# Antibody variants against the cyclin N-terminal domain of crs1

The target was the cyclin N-terminal domain of the meiosis-specific cyclin crs1 from Schizosaccharomyces pombe.

Target sequence: IIEQEKKGLTKISPSILNQNIAYKEKRQQLFSVLYEETVGYVSMDTLCIAISLLDRCFTVKPTIPTTSFKIYAIGCLFIAFKLTSDYSVAKKSFCENLAPSLSTKNLEKYEKIVLALLNFDIY

Starting antibody Fv, numbered sequentially along each chain: VH: EVQLVQSGAEVKKPGSSVKVSCKASGGFFNVLAISWVRQAPGQGLEWMGVIRTVRGTTNYAQKFQGRVTITADESTSTAYMELSSLRSEDTAVYYCARLHLFWGLFDYWGQGTLVTVSS VL: NFMLTQPHSVSESPGKTVTISCTRSSGSITSSPVQWYQQRPGSAPTTVIYENIKRFSGVPDRFSGSIDSSSNSASLTISGLKTEDEADYYCQSYDSSTGTEVFGGGTKLTVL

This is the structural model for those sequences.
Amino acid sequence: IIEQEKKGLTKISPSILNQNIAYKEKRQQLFSVLYEETVGYVSMDTLCIAISLLDRCFTVKPTIPTTSFKIYAIGCLFIAFKLTSDYSVAKKSFCENLAPSLSTKNLEKYEKIVLALLNFDIY
Amino acid sequence: EVQLVQSGAEVKKPGSSVKVSCKASGGFFNVLAISWVRQAPGQGLEWMGVIRTVRGTTNYAQKFQGRVTITADESTSTAYMELSSLRSEDTAVYYCARLHLFWGLFDYWGQGTLVTVSS
Amino acid sequence: NFMLTQPHSVSESPGKTVTISCTRSSGSITSSPVQWYQQRPGSAPTTVIYENIKRFSGVPDRFSGSIDSSSNSASLTISGLKTEDEADYYCQSYDSSTGTEVFGGGTKLTVL
């Protein structure tokens, strides 16, 4: 099941592969590490939503620099987690487990960056 | 709130073994990666090894290979570090720390366990 | 595998700026992100900087991190130095070739 889920989550649009080589090279590792850090409290459905949002960010803005990849990933995951669970639970989980290094204001800022980029179209 | 709580101080004789526990509570139901880091009196931090608790996968610093064993019990969210063939230079405070695989930092630390090795 | 070398001690007066270096012995400093930890006597370390430049939650703006590729080093800079900044500071980075974590030797910061 986990290997099948990882395989499903590694498929990406061919257009992303050609527009940002760094993302093409780092996507699988980024997702694999996110999966390892969230197993037990984030569903595979939530992770699939997050990677779909992340791929869309790179489709809309292929010039995202490597130094911003984790910021966009966290923003996408936070949005996905809120879509699949209660907001207060999502914020608590992020503040305690996934992103204890981030202030609440920075986490919300990263979410806003993603939402603005995607024109609030997250379905 | 996430906390790492370690077992109490120990006094050991040379040639014996010590096993230190590190219980994780709050936040997670399971532990993803726990490292052990020691600090001899007046000295710096020295990384010993890590366990990725989901798979039980370990990796050790070369210096400790063959003497250290790191294990985890996922049902109790507890990691263990066992150091064998103790010498006086193994006298140190032993910390467990959560290694955050995504960010690459040690974001939660246990309170430390003093292990004294004396004849 | 590589080593991270720090000065044994640094000192500076309150209100001034101090910089603590962390030099990588082999391979590029840019190969893996550098973290910085503060340790007060009798306490476990706490995170100050991660991913070279990012401040951990709650860390004041006067703490900053930087990377210098030409000297193969990372730096922790503390401006507006306060007496409570007196502590030991460690850099840390990941060695991907061995899967191990490497700490610098530590720097004792004295605030005079």

All structures and binding outcomes described here were predicted by computation, and none was measured.

Round 1. Changing heavy leucine 32 to methionine, in CDR-H1, gave a design that ranked far lower than the start. Heavy Leu32 had no consistent contact with the target, yet the variant could not be placed reliably. The branched leucine may have supported the loop's shape in a way that flexible methionine could not.

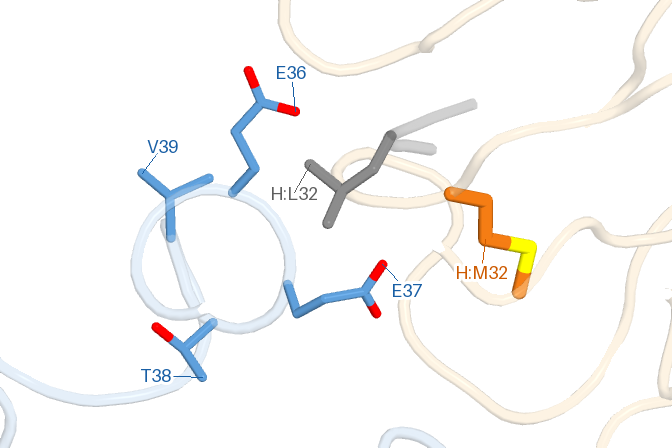
Heavy leucine 32 to methionine near target Glu36, Glu37, Thr38 and Val39, with the old side chain gray, the new one orange and target residues blue. These views use one predicted model apiece and draw its polar contacts as dashes; the text goes by what most predictions agree on, which may be fewer bonds.

Round 2. With heavy phenylalanine 102 changed to tryptophan, in CDR-H3, the design ranked far lower. Heavy Phe102 had rested on a largely hydrophobic patch formed by target Leu30, Val33, Leu34, Lys70 and Ile74. No dependable pose emerged with tryptophan, suggesting that its larger ring was hard to accommodate.

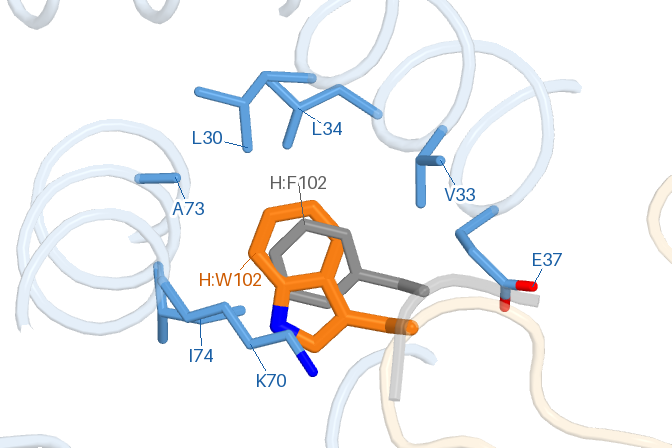
Heavy phenylalanine 102 to tryptophan, with target Leu30, Val33, Leu34, Lys70 and Ile74.

Round 3. The edit of heavy histidine 100 to serine, in CDR-H3, ranked far higher and gave the new parent sequence. Histidine had lain against target Glu37, Leu98 and Pro100 and hydrogen-bonded to the target backbone at Asn97 and Leu98. Serine only grazed target Glu37, but heavy Val54 now reached target Glu36 and Val39, and heavy Arg55 also met that glutamate. The smaller side chain probably let the heavy loops settle more favorably, outweighing the lost hydrogen bonds.

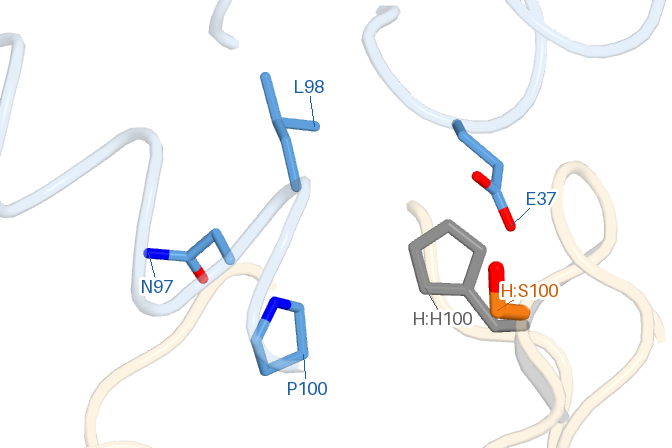
Heavy histidine 100 to serine, with target Glu37, Asn97, Leu98 and Pro100.

Round 4. Heavy phenylalanine 28 to tyrosine, in CDR-H1, was paired with light glutamate 51 to tryptophan, in CDR-L2, and the pair ranked far lower than the parent sequence. Heavy Phe28 had leaned on target Tyr41, while light Glu51 had formed a salt bridge with target Lys70. The variant's position was uncertain. Replacing that charge with a bulky ring was a plausible cause, although neither edit was tested alone.

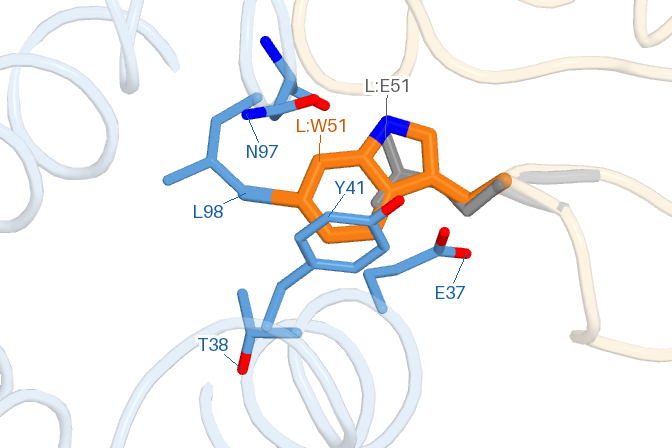
Light glutamate 51 to tryptophan, with the old binder overlaid on the new pose near target Glu37, Thr38, Tyr41 and Asn97.

Round 5. Combining heavy phenylalanine 28 to tyrosine with heavy arginine 52 to asparagine, in CDR-H2, lowered the ranking. The tyrosine lay against target Gly40 and Asn97 as well as Tyr41. The short, neutral asparagine, however, scarcely reached target Glu36, with which arginine had formed a salt bridge. That loss may have outweighed the added contacts.

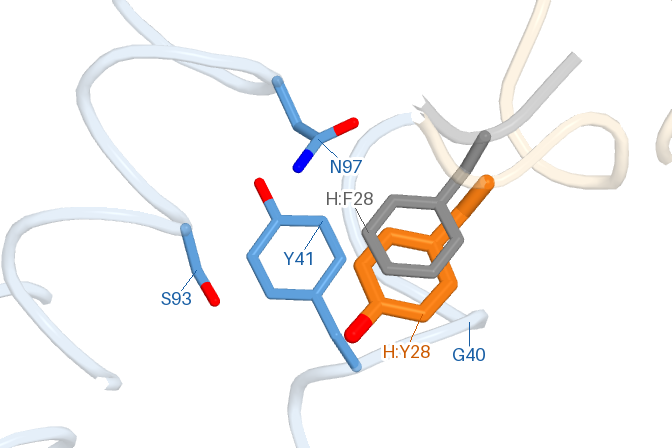
Heavy phenylalanine 28 to tyrosine, with target Gly40, Tyr41, Ser93 and Asn97.

Round 6. Heavy valine 31 to serine, in CDR-H1, and heavy arginine 55 to leucine, in CDR-H2, together ranked slightly higher, and both were carried forward. Serine touched target Glu37, whereas valine had lacked a stable partner, and leucine made lighter contact with target Glu36 than arginine had. Heavy Phe28 also gained contact with target Gly40 and Ser93. A closer fit of CDR-H1 could explain the small gain, but the two effects were not separated.

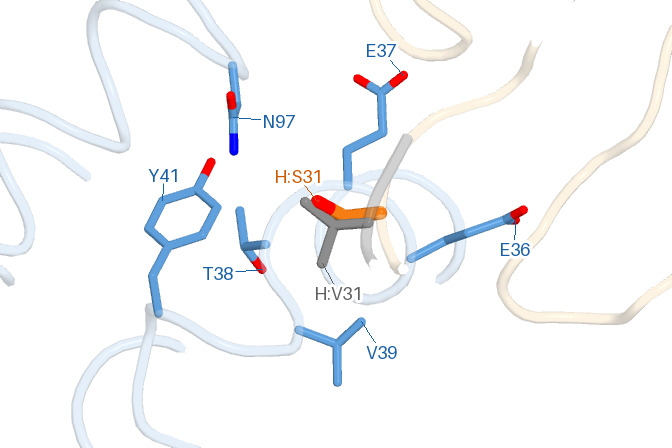
Heavy valine 31 to serine, with target Glu36, Glu37, Thr38 and Val39.

Round 7. A variant carrying heavy serine 100 to histidine and heavy phenylalanine 102 to tryptophan ranked far lower. Histidine recovered its hydrogen bonds to the target backbone, and tryptophan covered the hydrophobic patch, including target Ala73, while heavy Ser31 lost target Glu37. Both incoming residues had been disfavored in single comparisons, so their extensive contacts may have reflected crowding more than a good fit.

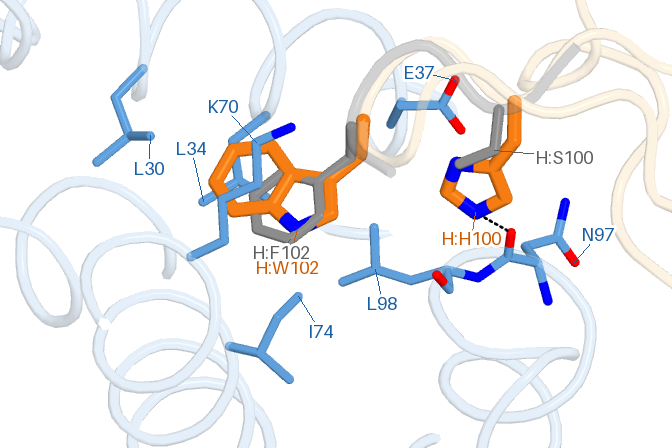
Heavy serine 100 to histidine and phenylalanine 102 to tryptophan, with target Leu34, Glu37, Lys70, Asn97 and Leu98.

Round 8. Changing heavy aspartate 107 to valine, in CDR-H3, sent the ranking far lower. Aspartate had sat against target Pro100, and with valine no reliable complex was predicted. That contact alone did not explain the result, since valine can also pack against proline. The carboxylate may have helped organize the base of the loop.

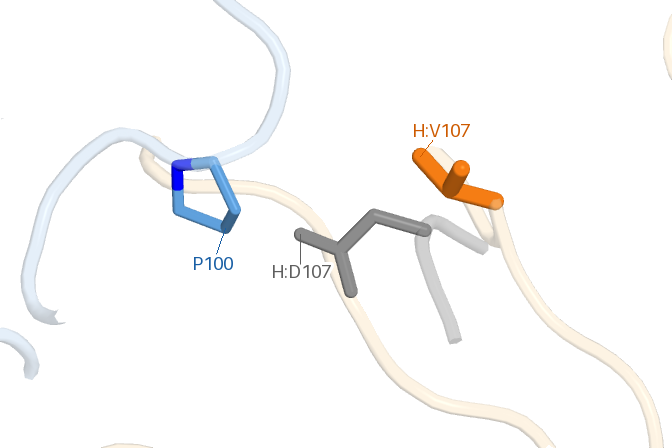
Heavy aspartate 107 to valine, beside target Pro100.

Round 9. Heavy serine 31 to valine and heavy phenylalanine 102 to isoleucine ranked lower in combination. Valine still touched target Glu37. Isoleucine kept the backbone hydrogen bonds to target Glu37 and Lys70 but no longer reached target Leu30, Leu34, Ile74 or Leu98. A side chain branching close to the backbone may have fitted this site poorly, although the valine could also have contributed.

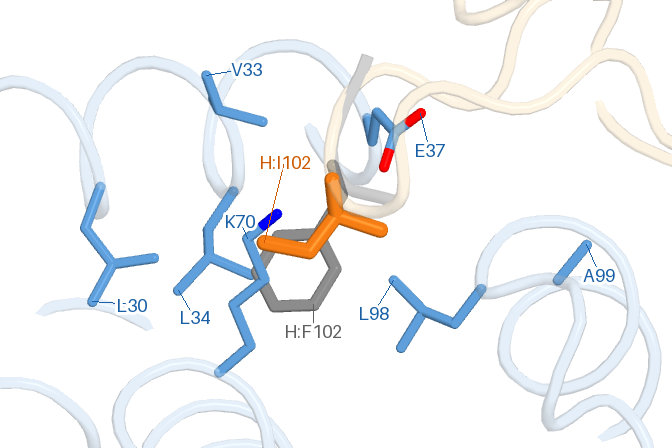
Heavy phenylalanine 102 to isoleucine, with target Leu30, Val33, Leu34, Glu37 and Lys70.

Round 10. On its own, light glutamate 51 to glutamine ranked far lower. Glutamine resembles glutamate in size but cannot form the salt bridge with target Lys70, and the antibody no longer had a well-defined placement. This pointed to the negative charge as the important feature, consistent with round 4.

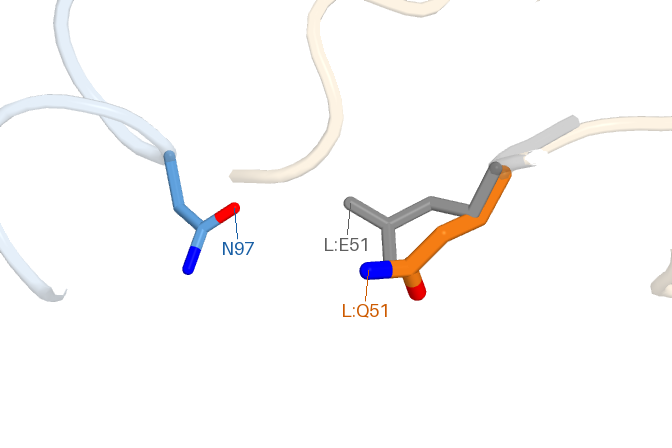
Light glutamate 51 to glutamine, with the old binder overlaid on the new pose near target Asn97.

Round 11. Heavy glycine 27 to serine, in CDR-H1, accompanied heavy leucine 101 to arginine, in CDR-H3, and the design ranked far lower. Glycine had brushed target Glu96 and Asn97, while leucine had lain along target Glu36 and Glu37, hydrogen-bonding to the latter through its backbone. Although arginine could in principle pair with those acids, no trustworthy pose resulted. Either lost leucine packing or reduced backbone freedom at heavy position 27 could have been responsible.

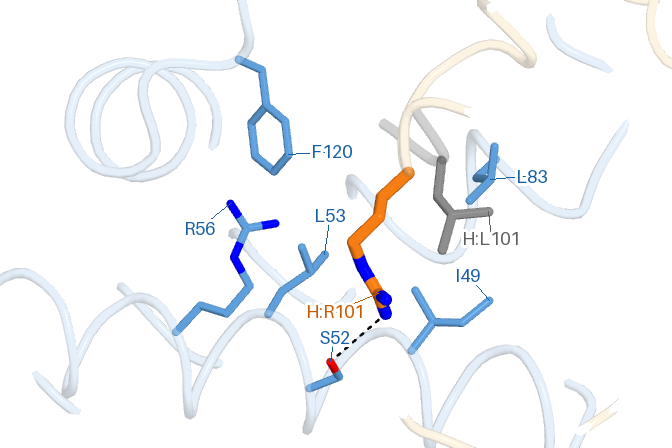
Heavy leucine 101 to arginine, with the old binder overlaid on the new pose near target Ile49, Ser52, Leu53 and Arg56.

Round 12. With light lysine 54 to methionine, in CDR-L2, and light threonine 100 to serine, in CDR-L3, the design ranked higher and became the parent sequence. Lysine had rested on target Ile71, whereas methionine lightly touched target Leu102 and Tyr110. Light position 100 had no persistent target contact in either form. An uncharged side chain may have suited those hydrophobic neighbors, but such faint contacts explained little, and neither edit was isolated.

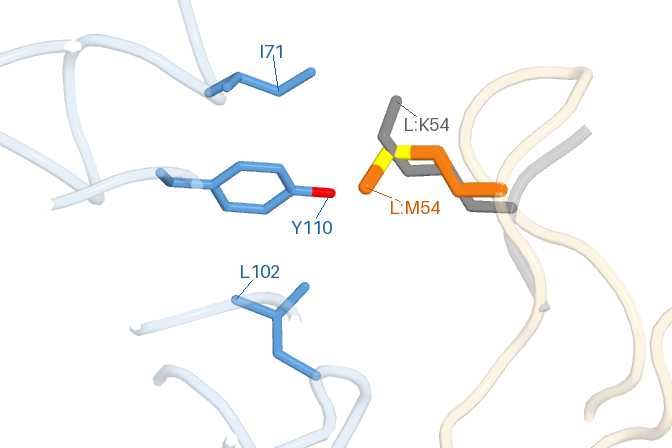
Light lysine 54 to methionine, with target Ile71, Leu102 and Tyr110.

Round 13. Heavy phenylalanine 102 to leucine left the ranking essentially unchanged, and the parent sequence was retained. Leucine contacted target Val33, Lys70 and Ile74 and preserved the backbone hydrogen bonds to target Glu37 and Lys70, while giving up target Leu30, Leu34, Ala73 and Leu98. Neither an aromatic ring nor full coverage of the patch therefore appeared essential.

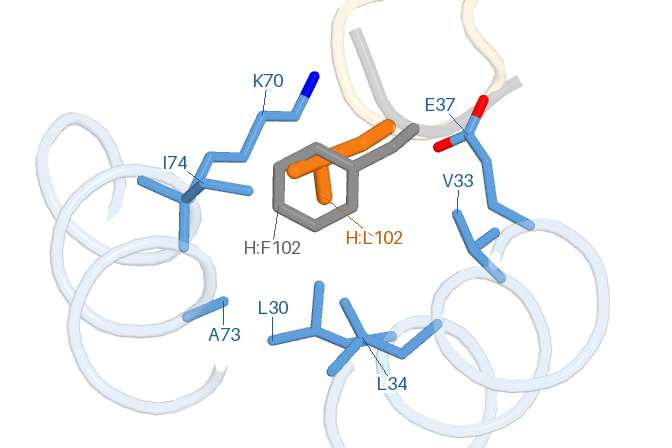
Heavy phenylalanine 102 to leucine, with target Leu30, Val33, Leu34, Lys70 and Ile74.

Round 14. The edit of light arginine 55 to aspartate, in CDR-L2, ranked about level with the parent sequence and was not kept. Arginine had only skimmed target Ser101. Aspartate formed a salt bridge with target Lys109 and hydrogen bonds with target Asn106 and Tyr110. Losses elsewhere, including the hydrogen bond from light Tyr50 to target Ser101, may have cancelled these gains.

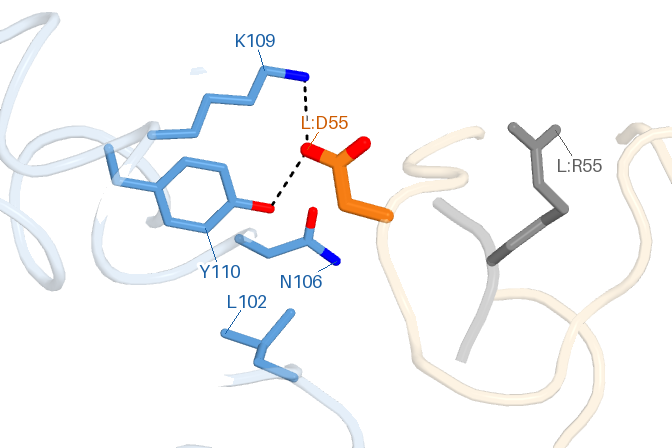
Light arginine 55 to aspartate, with the old binder overlaid on the new pose near target Leu102, Asn106, Lys109 and Tyr110.

Round 15. Heavy phenylalanine 102 to valine, together with light tyrosine 50 to asparagine in the framework, ranked lower. Valine kept the backbone hydrogen bonds but packed only against target Val33. Asparagine hardly reached target Ser101, which tyrosine had both contacted and hydrogen-bonded. Shortening either side chain could have accounted for the decline.

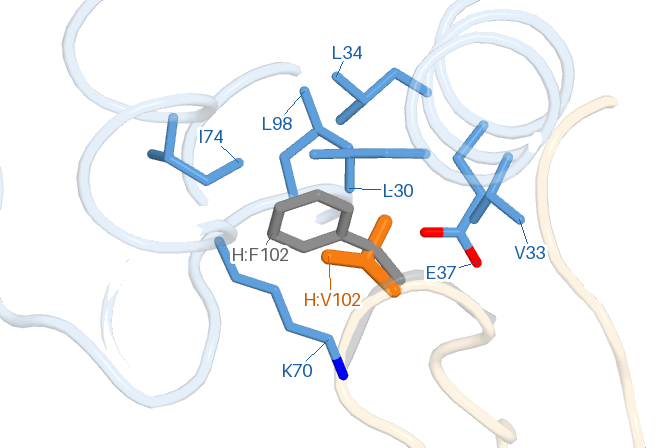
Heavy phenylalanine 102 to valine, with target Leu30, Val33, Leu34, Lys70 and Ile74.

The best design overall came from round 12. It ranked far higher than the start, had a confidently predicted interface, and carried heavy Ser31, Leu55 and Ser100 with light Met54 and Ser100.

Final sequence: VH: EVQLVQSGAEVKKPGSSVKVSCKASGGFFNSLAISWVRQAPGQGLEWMGVIRTVLGTTNYAQKFQGRVTITADESTSTAYMELSSLRSEDTAVYYCARLSLFWGLFDYWGQGTLVTVSS VL: NFMLTQPHSVSESPGKTVTISCTRSSGSITSSPVQWYQQRPGSAPTTVIYENIMRFSGVPDRFSGSIDSSSNSASLTISGLKTEDEADYYCQSYDSSTGSEVFGGGTKLTVL

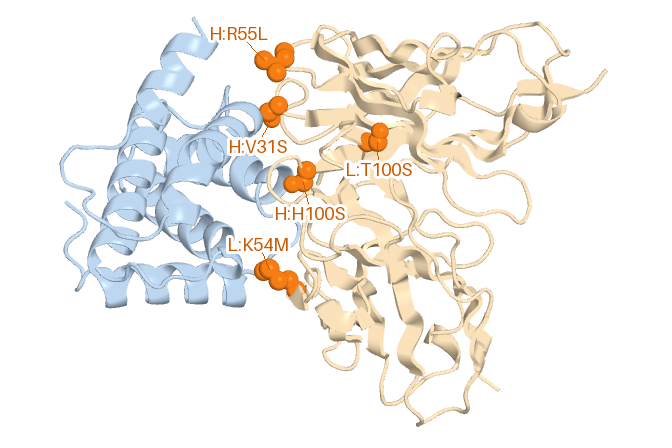
The final complex, with the target pale blue, the binder pale orange and side chains differing from the start as orange spheres.

Taken together, the predictions favored an interface centered on CDR-H3. Heavy position 102 needed phenylalanine or leucine against the hydrophobic patch around target Val33, and heavy position 100 did far better with a small serine than with histidine. Around this center, the favored designs paired light Glu51 with target Lys70, heavy Arg52 with target Glu36 and heavy Arg98 with target Glu37, although only the first pairing was tested alone. They also kept heavy Asp107 beside target Pro100, heavy Leu101 along target Glu36 and Glu37, heavy Phe28 on target Tyr41 and light Tyr50 at target Ser101.

The predictions argued against tryptophan at heavy position 102 and, less certainly, against isoleucine or valine there. They also disfavored neutralizing light Glu51, placing valine at heavy position 107, and using methionine at heavy position 32, even though that position made no steady target contact. Suitable size and retained charge pairs appeared to matter more to predicted binding than added contacts.